Scientist: The target is a RinA family phage transcriptional regulator from Bacillota, or possibly one domain of it.

Target sequence: MRKSTFNYIKDILADYPETDEHIRKREEELRYPYRESDINRDIKGTKASYDAQDNLMITIEQDKRLTGLERNKRAVADTLEEFDEDTEVIIRELYMRKCPKYTMQGLIVNGLVYCSRTTAFSKRDDFFIEIARKLNLNV

Starting nanobody, numbered sequentially along the chain: QVQLVESGGGLVQAEGSLRLSCLVSGDTSNALFMGWYRQAPGKQREFVARITRRGVINYADSVRGRFTISKDNSKKTLYLQMGSLQPEDTAVYYCRLLSYYDYWGQGTQVTVSS

Predicted complex (target, then binder):
């Protein structure tokens, strides 16, 4: 796998636990644009504000950033379901924690993963390859 | 939000048997595995047994053939059936549930007299 692709997937995985918060924040940014309250506060309570809310829902659905966040979330969630529990532990503990407590060997010694060190790295690599496939990334 | 409460520990003679229970409360829908760990005096906590979401079971070599892990989803209870107990099995036994978060029970003491 290309180093750039691997690092990109690492960033997606690191963001996965907080992806729902990032999606919520992006929807809020679209709903309440910066400085709109300073200029258009009196307008927000009118019929135009109601019509703007309908257009906001269309804008949210079509926003490319929100679509990207949802696609990444779906790809990770689907891939986690397709792999075994040892793979899921590896990904969550090594790639989804802000402050990982374990190395790969630490997962094995502490009974969180039940396979050889070589097999554990193969499981990690296979997971990354599948994420790349789901996201149409160059391997 | 998940709570684990172990019970069933106590004093037992060598070659005896004991069954530990772990009552699970809260949302377990994201659990990857549940398991038993133990800590003998002056030692680090060590793996004993686990059962994964898909029903894969693994044992530490020191307990294989003597201990049996099982769960009852209707009772939300994880079990450890311990047979052929030896003094070196003396420890505090902990229930663990690994999900997005890592949950531990408070432990139950098992003491095996010679």
């Amino acid at each position: 796998m290309r180093k750039s692709t691997f690092n990109y997937i690492k960033d997606i995985l690191a963001d996965y636990p907080e992806t729902d918060e990032h999606i919520r924040k992006r929807e809020e940014e679209l709903r309440y644009p910066y400085r709109e309250s300073d200029i258009n506060r009196d307008i927000k309570g009118t019929k135009a504000s109601y019509d703007a809310q309908d257009n906001l829902m269309i804008t949210i659905e079509q926003d490319k950033r929100l679509t990207g966040l949802e696609r990444n979330k779906r790809a990770v969630a689907d891939t986690l379901e397709e792999f075994d529990e040892d793979t899921e532990v590896i990904i969550r503990e090594l790639y989804m924690r802000k402050c990982p407590k374990y190395t790969m060997q630490g997962l094995i010694v502490n009974g969180l993963v039940y396979c050889s060190r070589t097999t554990a790295f193969s499981k990690r690599d296979d997971f990354f390859i599948e994420i790349a496939r789901k996201l149409n990334l160059n391997v | 939000q998940v709570q684990l409460v172990e019970s069933g520990g106590g004093l037992v003679q060598a070659e005896g048997s004991l069954r530990l229970s772990c009552l699970v409360s809260g949302d377990t829908s994201n659990a990857l595995f549940m398991g038993w760990y133990r800590q003998a005096p002056g030692k680090q906590r060590e793996f004993v047994a686990r059962i994964t979401r898909r029903g894969v079971i693994n044992y530490a070599d020191s307990v294989r053939g003597r201990f049996t892990i099982s769960k009852d989803n209707s009772k939300k209870t994880l079990y450890l059936q311990m047979g052929s107990l030896q003094p070196e099995d003396t420890a505090v036994y902990y229930c663990r549930l690994l999900s997005y978060y890592d949950y531990w029970g408070q432990g139950t003491q098992v003491t095996v007299s010679s």

All structures and changes in binding here are computed, and none is confirmed by measurement.

The first step changes the binder's Leu98 to Ala. This CDR3 leucine rests against the target's Val89. What happens?

Colleague: The variant is predicted to bind far more weakly, and the model finds no reliable placement for it. Alanine is probably too short to cover Val89. The starting design remains the parent sequence, which each step is made from and compared with.

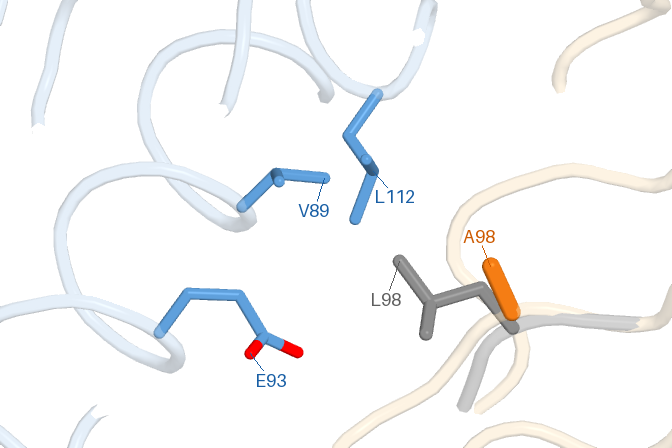
Leu98 to Ala, overlaid on the parent's pose near target Val89, Glu93 and Leu112, with the old side chain gray, the new one orange and target residues blue. Here and below, any dashes link polar atoms that lie close in one sampled model; the text goes by what most predictions agree on, which may be fewer bonds.

Scientist: What about Thr52 to Arg in CDR2, where the threonine lies against the target's Glu85?

Colleague: The modelled interface deteriorates sharply, leaving no trustworthy pose. Arginine could in principle pair with glutamate, but its bulk may not fit here. The edit is dropped.

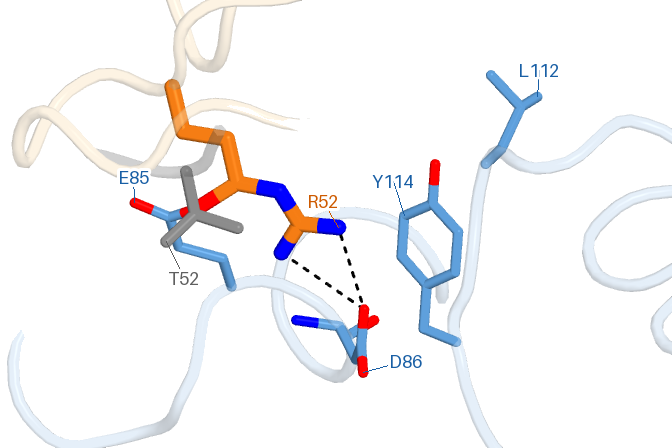
Thr52 to Arg, with target Glu85, Asp86, Leu112 and Tyr114.

Scientist: Suppose Thr52 to Leu is combined with Leu32 to Lys in CDR1. Thr52 touches the target's Glu85, and Leu32 its Glu88.

Colleague: That pair is much less likely to bind, by the model, and neither edit is kept. No dependable pose emerges. Crowding at position 52 would fit both substitutions there, but the lysine could also be responsible.

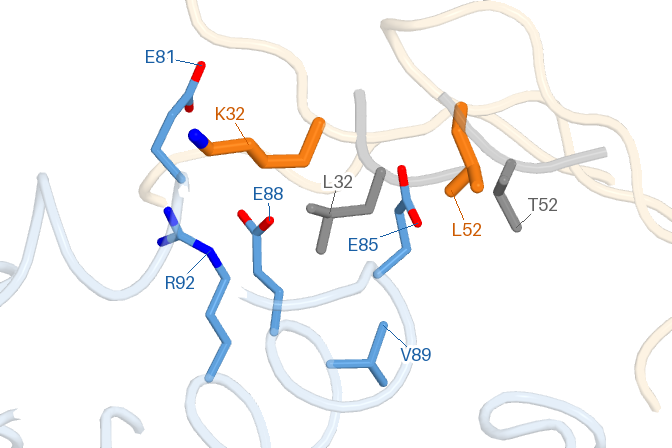
Leu32 to Lys and Thr52 to Leu, with target Glu85, Glu88 and Val89.

Scientist: Take Phe33 to Leu in CDR1 with Asn58 to Lys in CDR2. The phenylalanine contacts the target's Val89 and Leu112, and the asparagine its Tyr114.

Colleague: Together they are computed to be strongly unfavorable, so the parent sequence stays. The binder has no clear placement. One edit trims a hydrophobic side chain and the other adds length and charge, and this step cannot separate their effects.

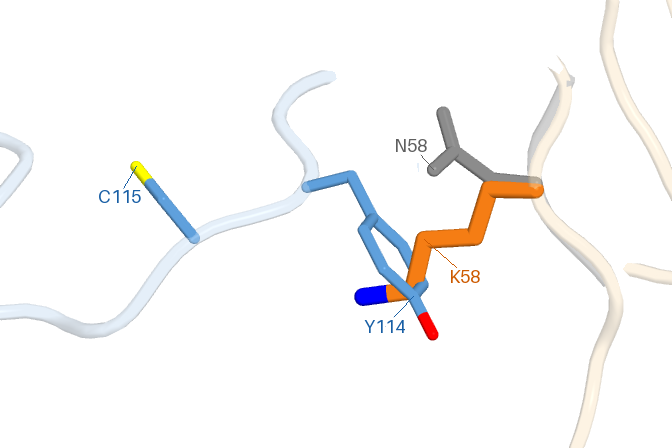
Asn58 to Lys, overlaid on the parent's pose near target Tyr114 and Cys115.

Scientist: How do Arg50 to Ile and Ser99 to Thr fare together? Arg50, in CDR2, forms a salt bridge with the target's Asp86 and a hydrogen bond to its Leu112 backbone. Ser99, in CDR3, only grazes the target's Arg97.

Colleague: Predicted binding is far weaker, with no credible pose, and both are discarded. Isoleucine can make neither of the arginine's polar bonds, which is a plausible cause, though the threonine may contribute.

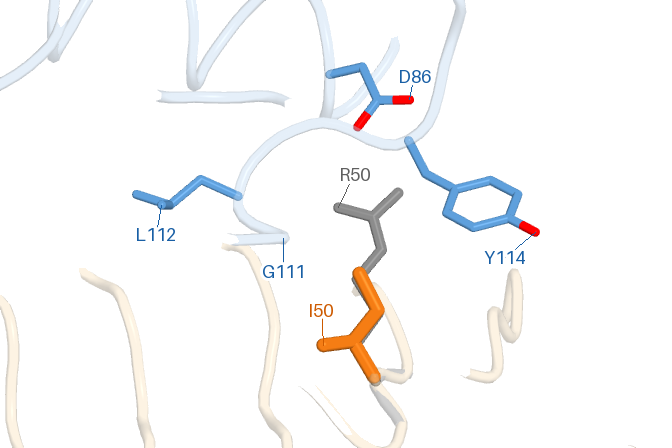
Arg50 to Ile, overlaid on the parent's pose near target Asp86, Gly111, Leu112 and Tyr114.

Scientist: And Arg54 to Ala in CDR2? The arginine hydrogen-bonds to the backbone of the target's Glu81 and Phe83. It also meets Glu85 through packing, a salt bridge and its own backbone.

Colleague: Predicted binding is essentially unchanged, so the parent sequence stands. Only the bond from the binder's backbone to Glu85 survives. The side-chain bonds may gain little over bonds to water, a reminder that a well-connected residue can be dispensable.

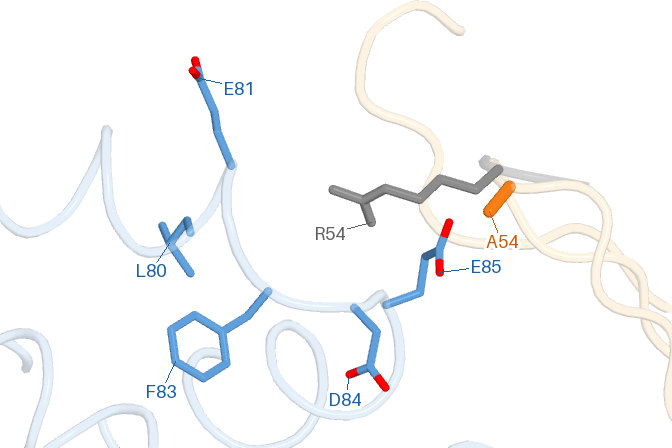
Arg54 to Ala, with target Glu81, Phe83 and Glu85.

Scientist: In CDR3, Tyr100 leans on the target's Pro17 and hydrogen-bonds through its backbone to the target's Arg97. What does Tyr100 to Met do?

Colleague: The modelled interface is about as good as before, and the edit is not adopted. Methionine loses Pro17 but keeps the backbone bond, suggesting that the aromatic ring adds little.

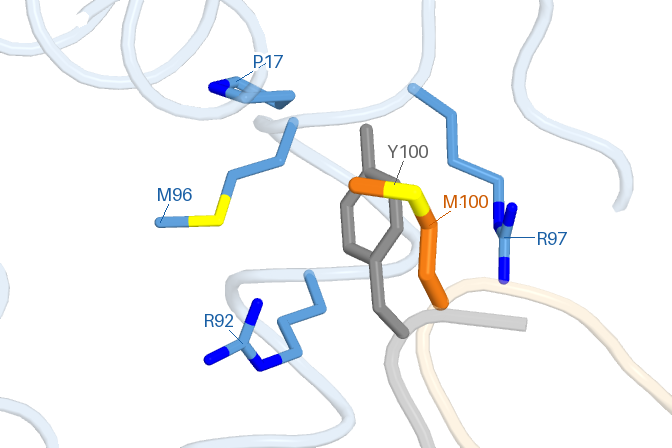
Tyr100 to Met, with target Pro17 and Arg97.

Scientist: Consider Leu32 to His with Leu98 to Phe. These leucines touch the target's Glu88 and Val89, respectively.

Colleague: This variant is predicted to bind more tightly and becomes the parent sequence. His32 contacts both Glu88 and Val89, while Phe98 spreads across the target's Val89, Glu93 and Leu112. The binder's Arg54 also gains a salt bridge to Glu81. Fuller coverage of the hydrophobic surface would fit the loss with alanine at 98, but neither edit can take the credit alone.

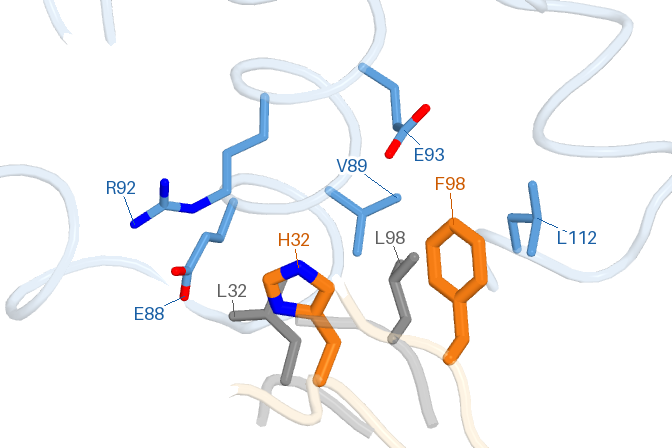
Leu32 to His and Leu98 to Phe, with target Glu88, Val89, Glu93 and Leu112.

Scientist: What follows from Arg53 to Lys, at a CDR2 position that forms a salt bridge with the target's Glu88?

Colleague: The model sees no real difference in binding, and arginine stays. Lysine gives up that bridge and merely brushes the target's Glu85, while the binder's Arg54 loses its bridge to Glu81. Neither pairing seems to carry much weight.

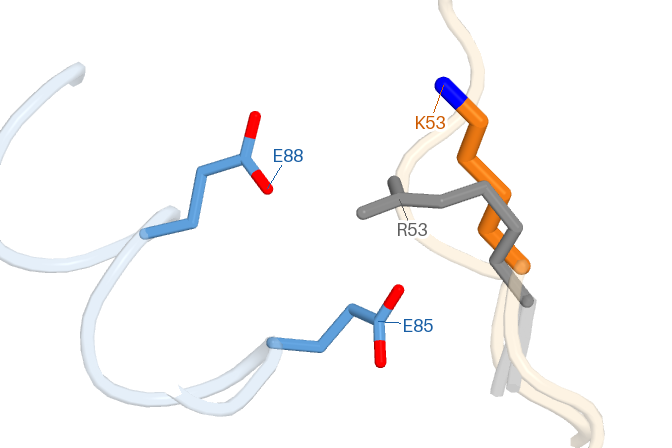
Arg53 to Lys, with target Glu85 and Glu88.

Scientist: How about Arg54 to Ser? In this parent sequence the arginine has salt bridges to the target's Glu81 and Glu85, bonds to the Glu81 and Phe83 backbone, and packing and a backbone bond with Glu85.

Colleague: Binding is expected to stay about level, so the edit is left out. Serine hydrogen-bonds to Glu85 through both its backbone and its side chain. As with alanine, the long charged side chain appears optional.

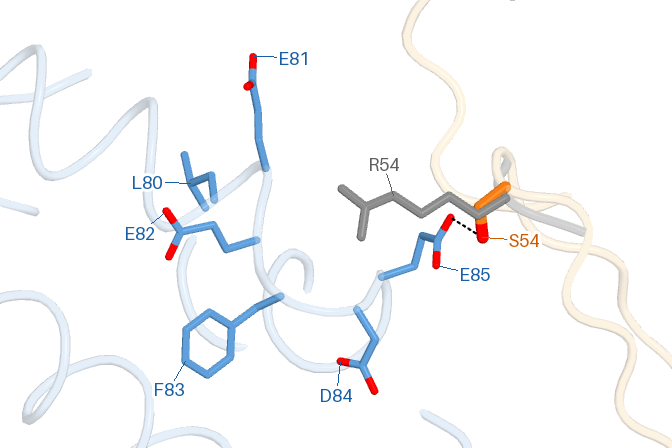
Arg54 to Ser, with target Glu81, Phe83 and Glu85.

Scientist: Does the same hold for Arg50 to Met, where the arginine pairs with the target's Asp86?

Colleague: No, that edit is computed to be highly unfavorable and is rejected. The model cannot place the binder with confidence. Methionine offers length without charge, so Asp86 probably needs a positive partner here.

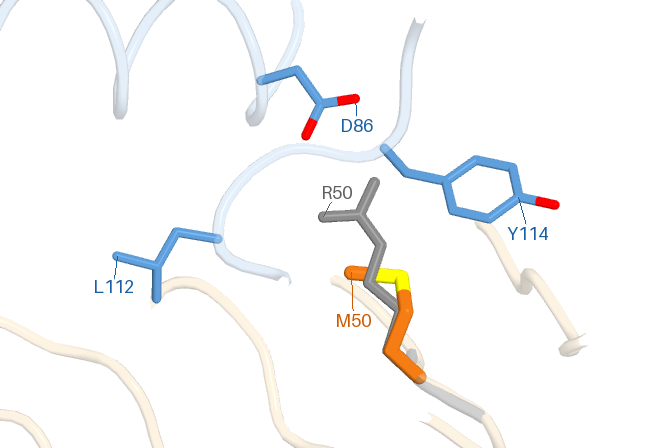
Arg50 to Met, overlaid on the parent's pose near target Asp86, Leu112 and Tyr114.

Scientist: Arg96, in CDR3, hydrogen-bonds to the backbone of the target's Asn110. What comes of Arg96 to Ser?

Colleague: By the model, the binder becomes far less likely to bind, and its pose is uncertain. Serine presumably cannot reach that backbone, though arginine might also support the shape of CDR3. Arg96 is retained.

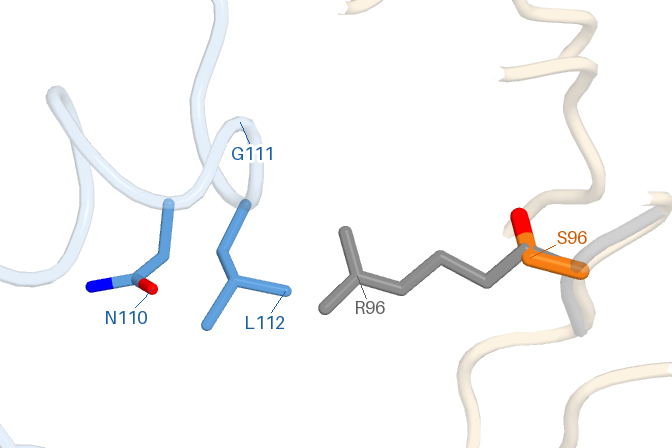
Arg96 to Ser, overlaid on the parent's pose near target Asn110, Gly111 and Leu112.

Scientist: What about Phe33 to Leu by itself? The phenylalanine now sits against the target's Leu112.

Colleague: The modelled interface improves greatly, and this becomes the parent sequence. Leucine keeps the Leu112 contact while its neighbors adjust. In the binder's framework, Tyr37 moves its hydrogen bond from the backbone of the target's Gly111 to that of Asn110, and Phe47 settles against Gly111. Arg50 regains its bond to the Leu112 backbone, while Phe98 leaves Val89.

The smaller side chain may let this stretch of the target seat better. The earlier loss with this edit could reflect the accompanying Lys58, or the absence of His32 and Phe98.

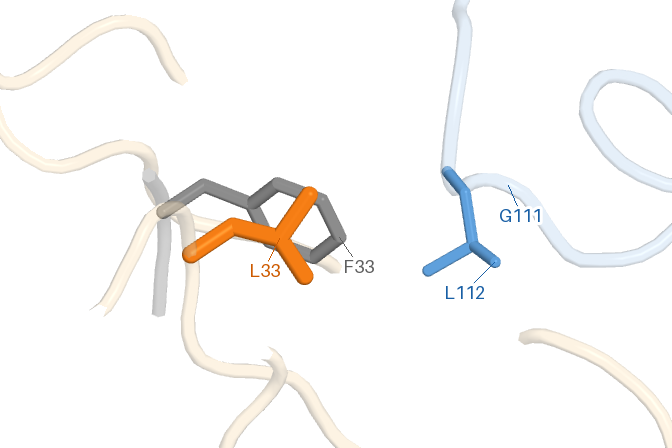
Phe33 to Leu, with target Gly111 and Leu112.

Scientist: The binder's Arg53 now hydrogen-bonds through its backbone to the target's Glu85. What is the effect of Arg53 to His?

Colleague: It is computed to be roughly neutral and is not carried forward. Histidine makes the same backbone bond. Together with the lysine result, this suggests that the side chain matters little.

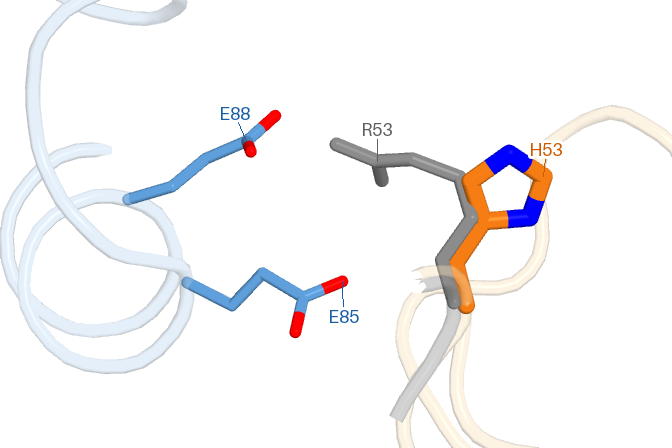
Arg53 to His, with target Glu85 and Glu88.

Scientist: And Tyr100 to Gly? Here the tyrosine lies along the target's Arg97 and bonds to it through the binder's backbone.

Colleague: The variant is predicted to bind much more weakly, so tyrosine stays. The backbone bond persists, and the binder's Arg96 gains one to the target's Asn110 backbone, but the packing against Arg97 disappears. Since methionine was tolerated earlier with only the backbone bond, I suspect glycine makes CDR3 too flexible.

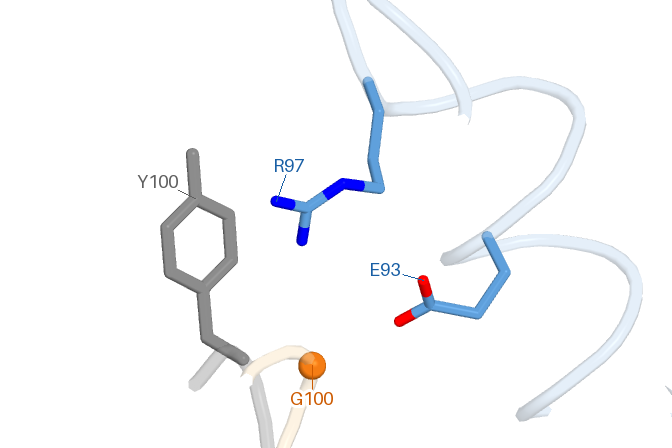
Tyr100 to Gly, with target Glu93 and Arg97.

Scientist: Next door, the binder's Ser99 has only glancing contact with the target's Glu93 and Arg97. What does Ser99 to Asn do?

Colleague: The modelled interface deteriorates markedly, and the edit is set aside. Asparagine skims the same residues, and the binder's Arg96 again picks up a bond to the target's Asn110 backbone. The contacts do not explain this loss.

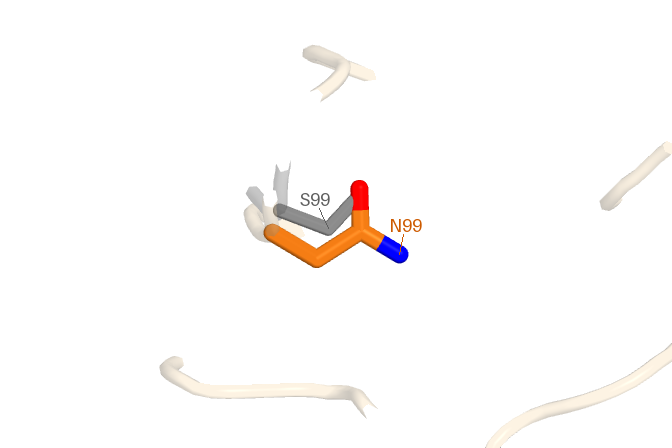
Ser99 to Asn, with no target residue close enough to be drawn.

Scientist: What happens with Arg50 to Ile alone? The arginine has its salt bridge to the target's Asp86 and its bond to the Leu112 backbone.

Colleague: It is predicted to bind more weakly, though less drastically than the earlier variants at 50, and is not kept. Isoleucine rests on Leu112, and the pose shifts. The binder's Asn30 packs against the target's Pro17 and bonds to its backbone, and His32 trades Val89 for a hydrogen bond to Glu93. Leu33 loses Leu112, and Tyr37 loses Asn110. Arg50 probably helps hold the binder in position, and the new contacts apparently do not compensate.

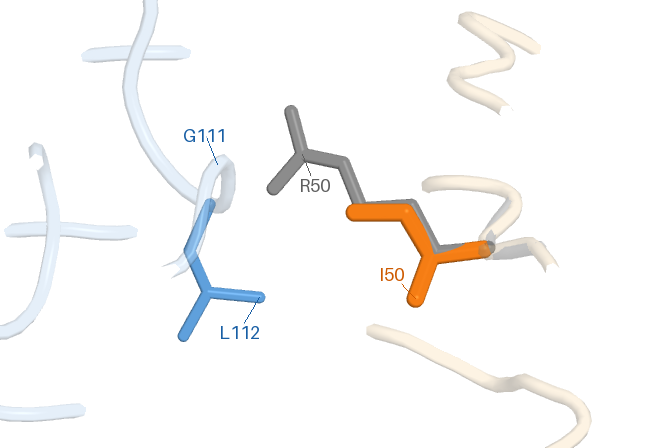
Arg50 to Ile, with the old binder overlaid on the new pose near target Gly111 and Leu112.

Scientist: How does Asn58 to Val fare, given that the asparagine touches the target's Tyr114?

Colleague: That variant is much less likely to bind, by the model, and has no convincing pose, so asparagine stays. A branched, nonpolar side chain may fit poorly beside Tyr114. The earlier pair containing Lys58 is also consistent with a selective position.

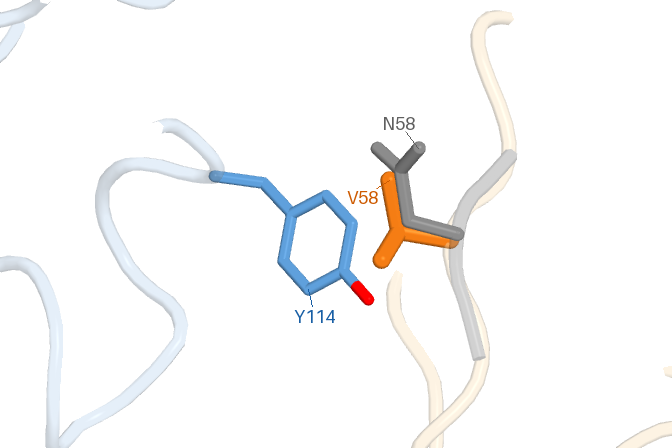
Asn58 to Val, with target Tyr114.

Scientist: Which design comes out best overall?

Colleague: The one carrying Leu32 to His, Phe33 to Leu and Leu98 to Phe. It is predicted to bind far more tightly than the starting design, with a confidently modelled interface.

Its sequence is: QVQLVESGGGLVQAEGSLRLSCLVSGDTSNAHLMGWYRQAPGKQREFVARITRRGVINYADSVRGRFTISKDNSKKTLYLQMGSLQPEDTAVYYCRLFSYYDYWGQGTQVTVSS

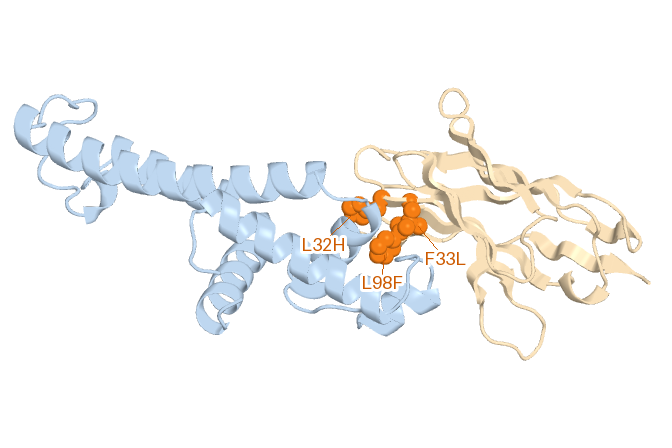
The final complex, with the target pale blue, the binder pale orange and side chains that differ from the start as orange spheres.

Scientist: So what does this target want from a binder?

Colleague: The predictions favor hydrophobic coverage of the target's Leu112, supported by specific polar contacts. On the binder, that means a moderately sized leucine at 33 and a substantial nonpolar side chain at 98. Phe98 covers the target's Glu93, Tyr102 and Leu112, while His32 meets Val89 and Arg92, although their benefit is seen only as a pair.

They also favor arginine at 50, pairing with the target's Asp86, and at 96, which ends up bonding to Tyr102 and touching Leu112. Small polar residues suit 52 and 58, with threonine at the target's Glu85 and asparagine at Tyr114. Framework Tyr37, Phe47 and Arg64 contact the target between Asn110 and Tyr114, but are untested by edits. Positions 53 and 54 tolerate the substitutions tried, probably because their backbones can bond to Glu85.

By these predictions, avoid removing the charge at 50, adding bulk at 52, or shortening 96 or 98, along with valine at 58, asparagine at 99 and glycine at 100.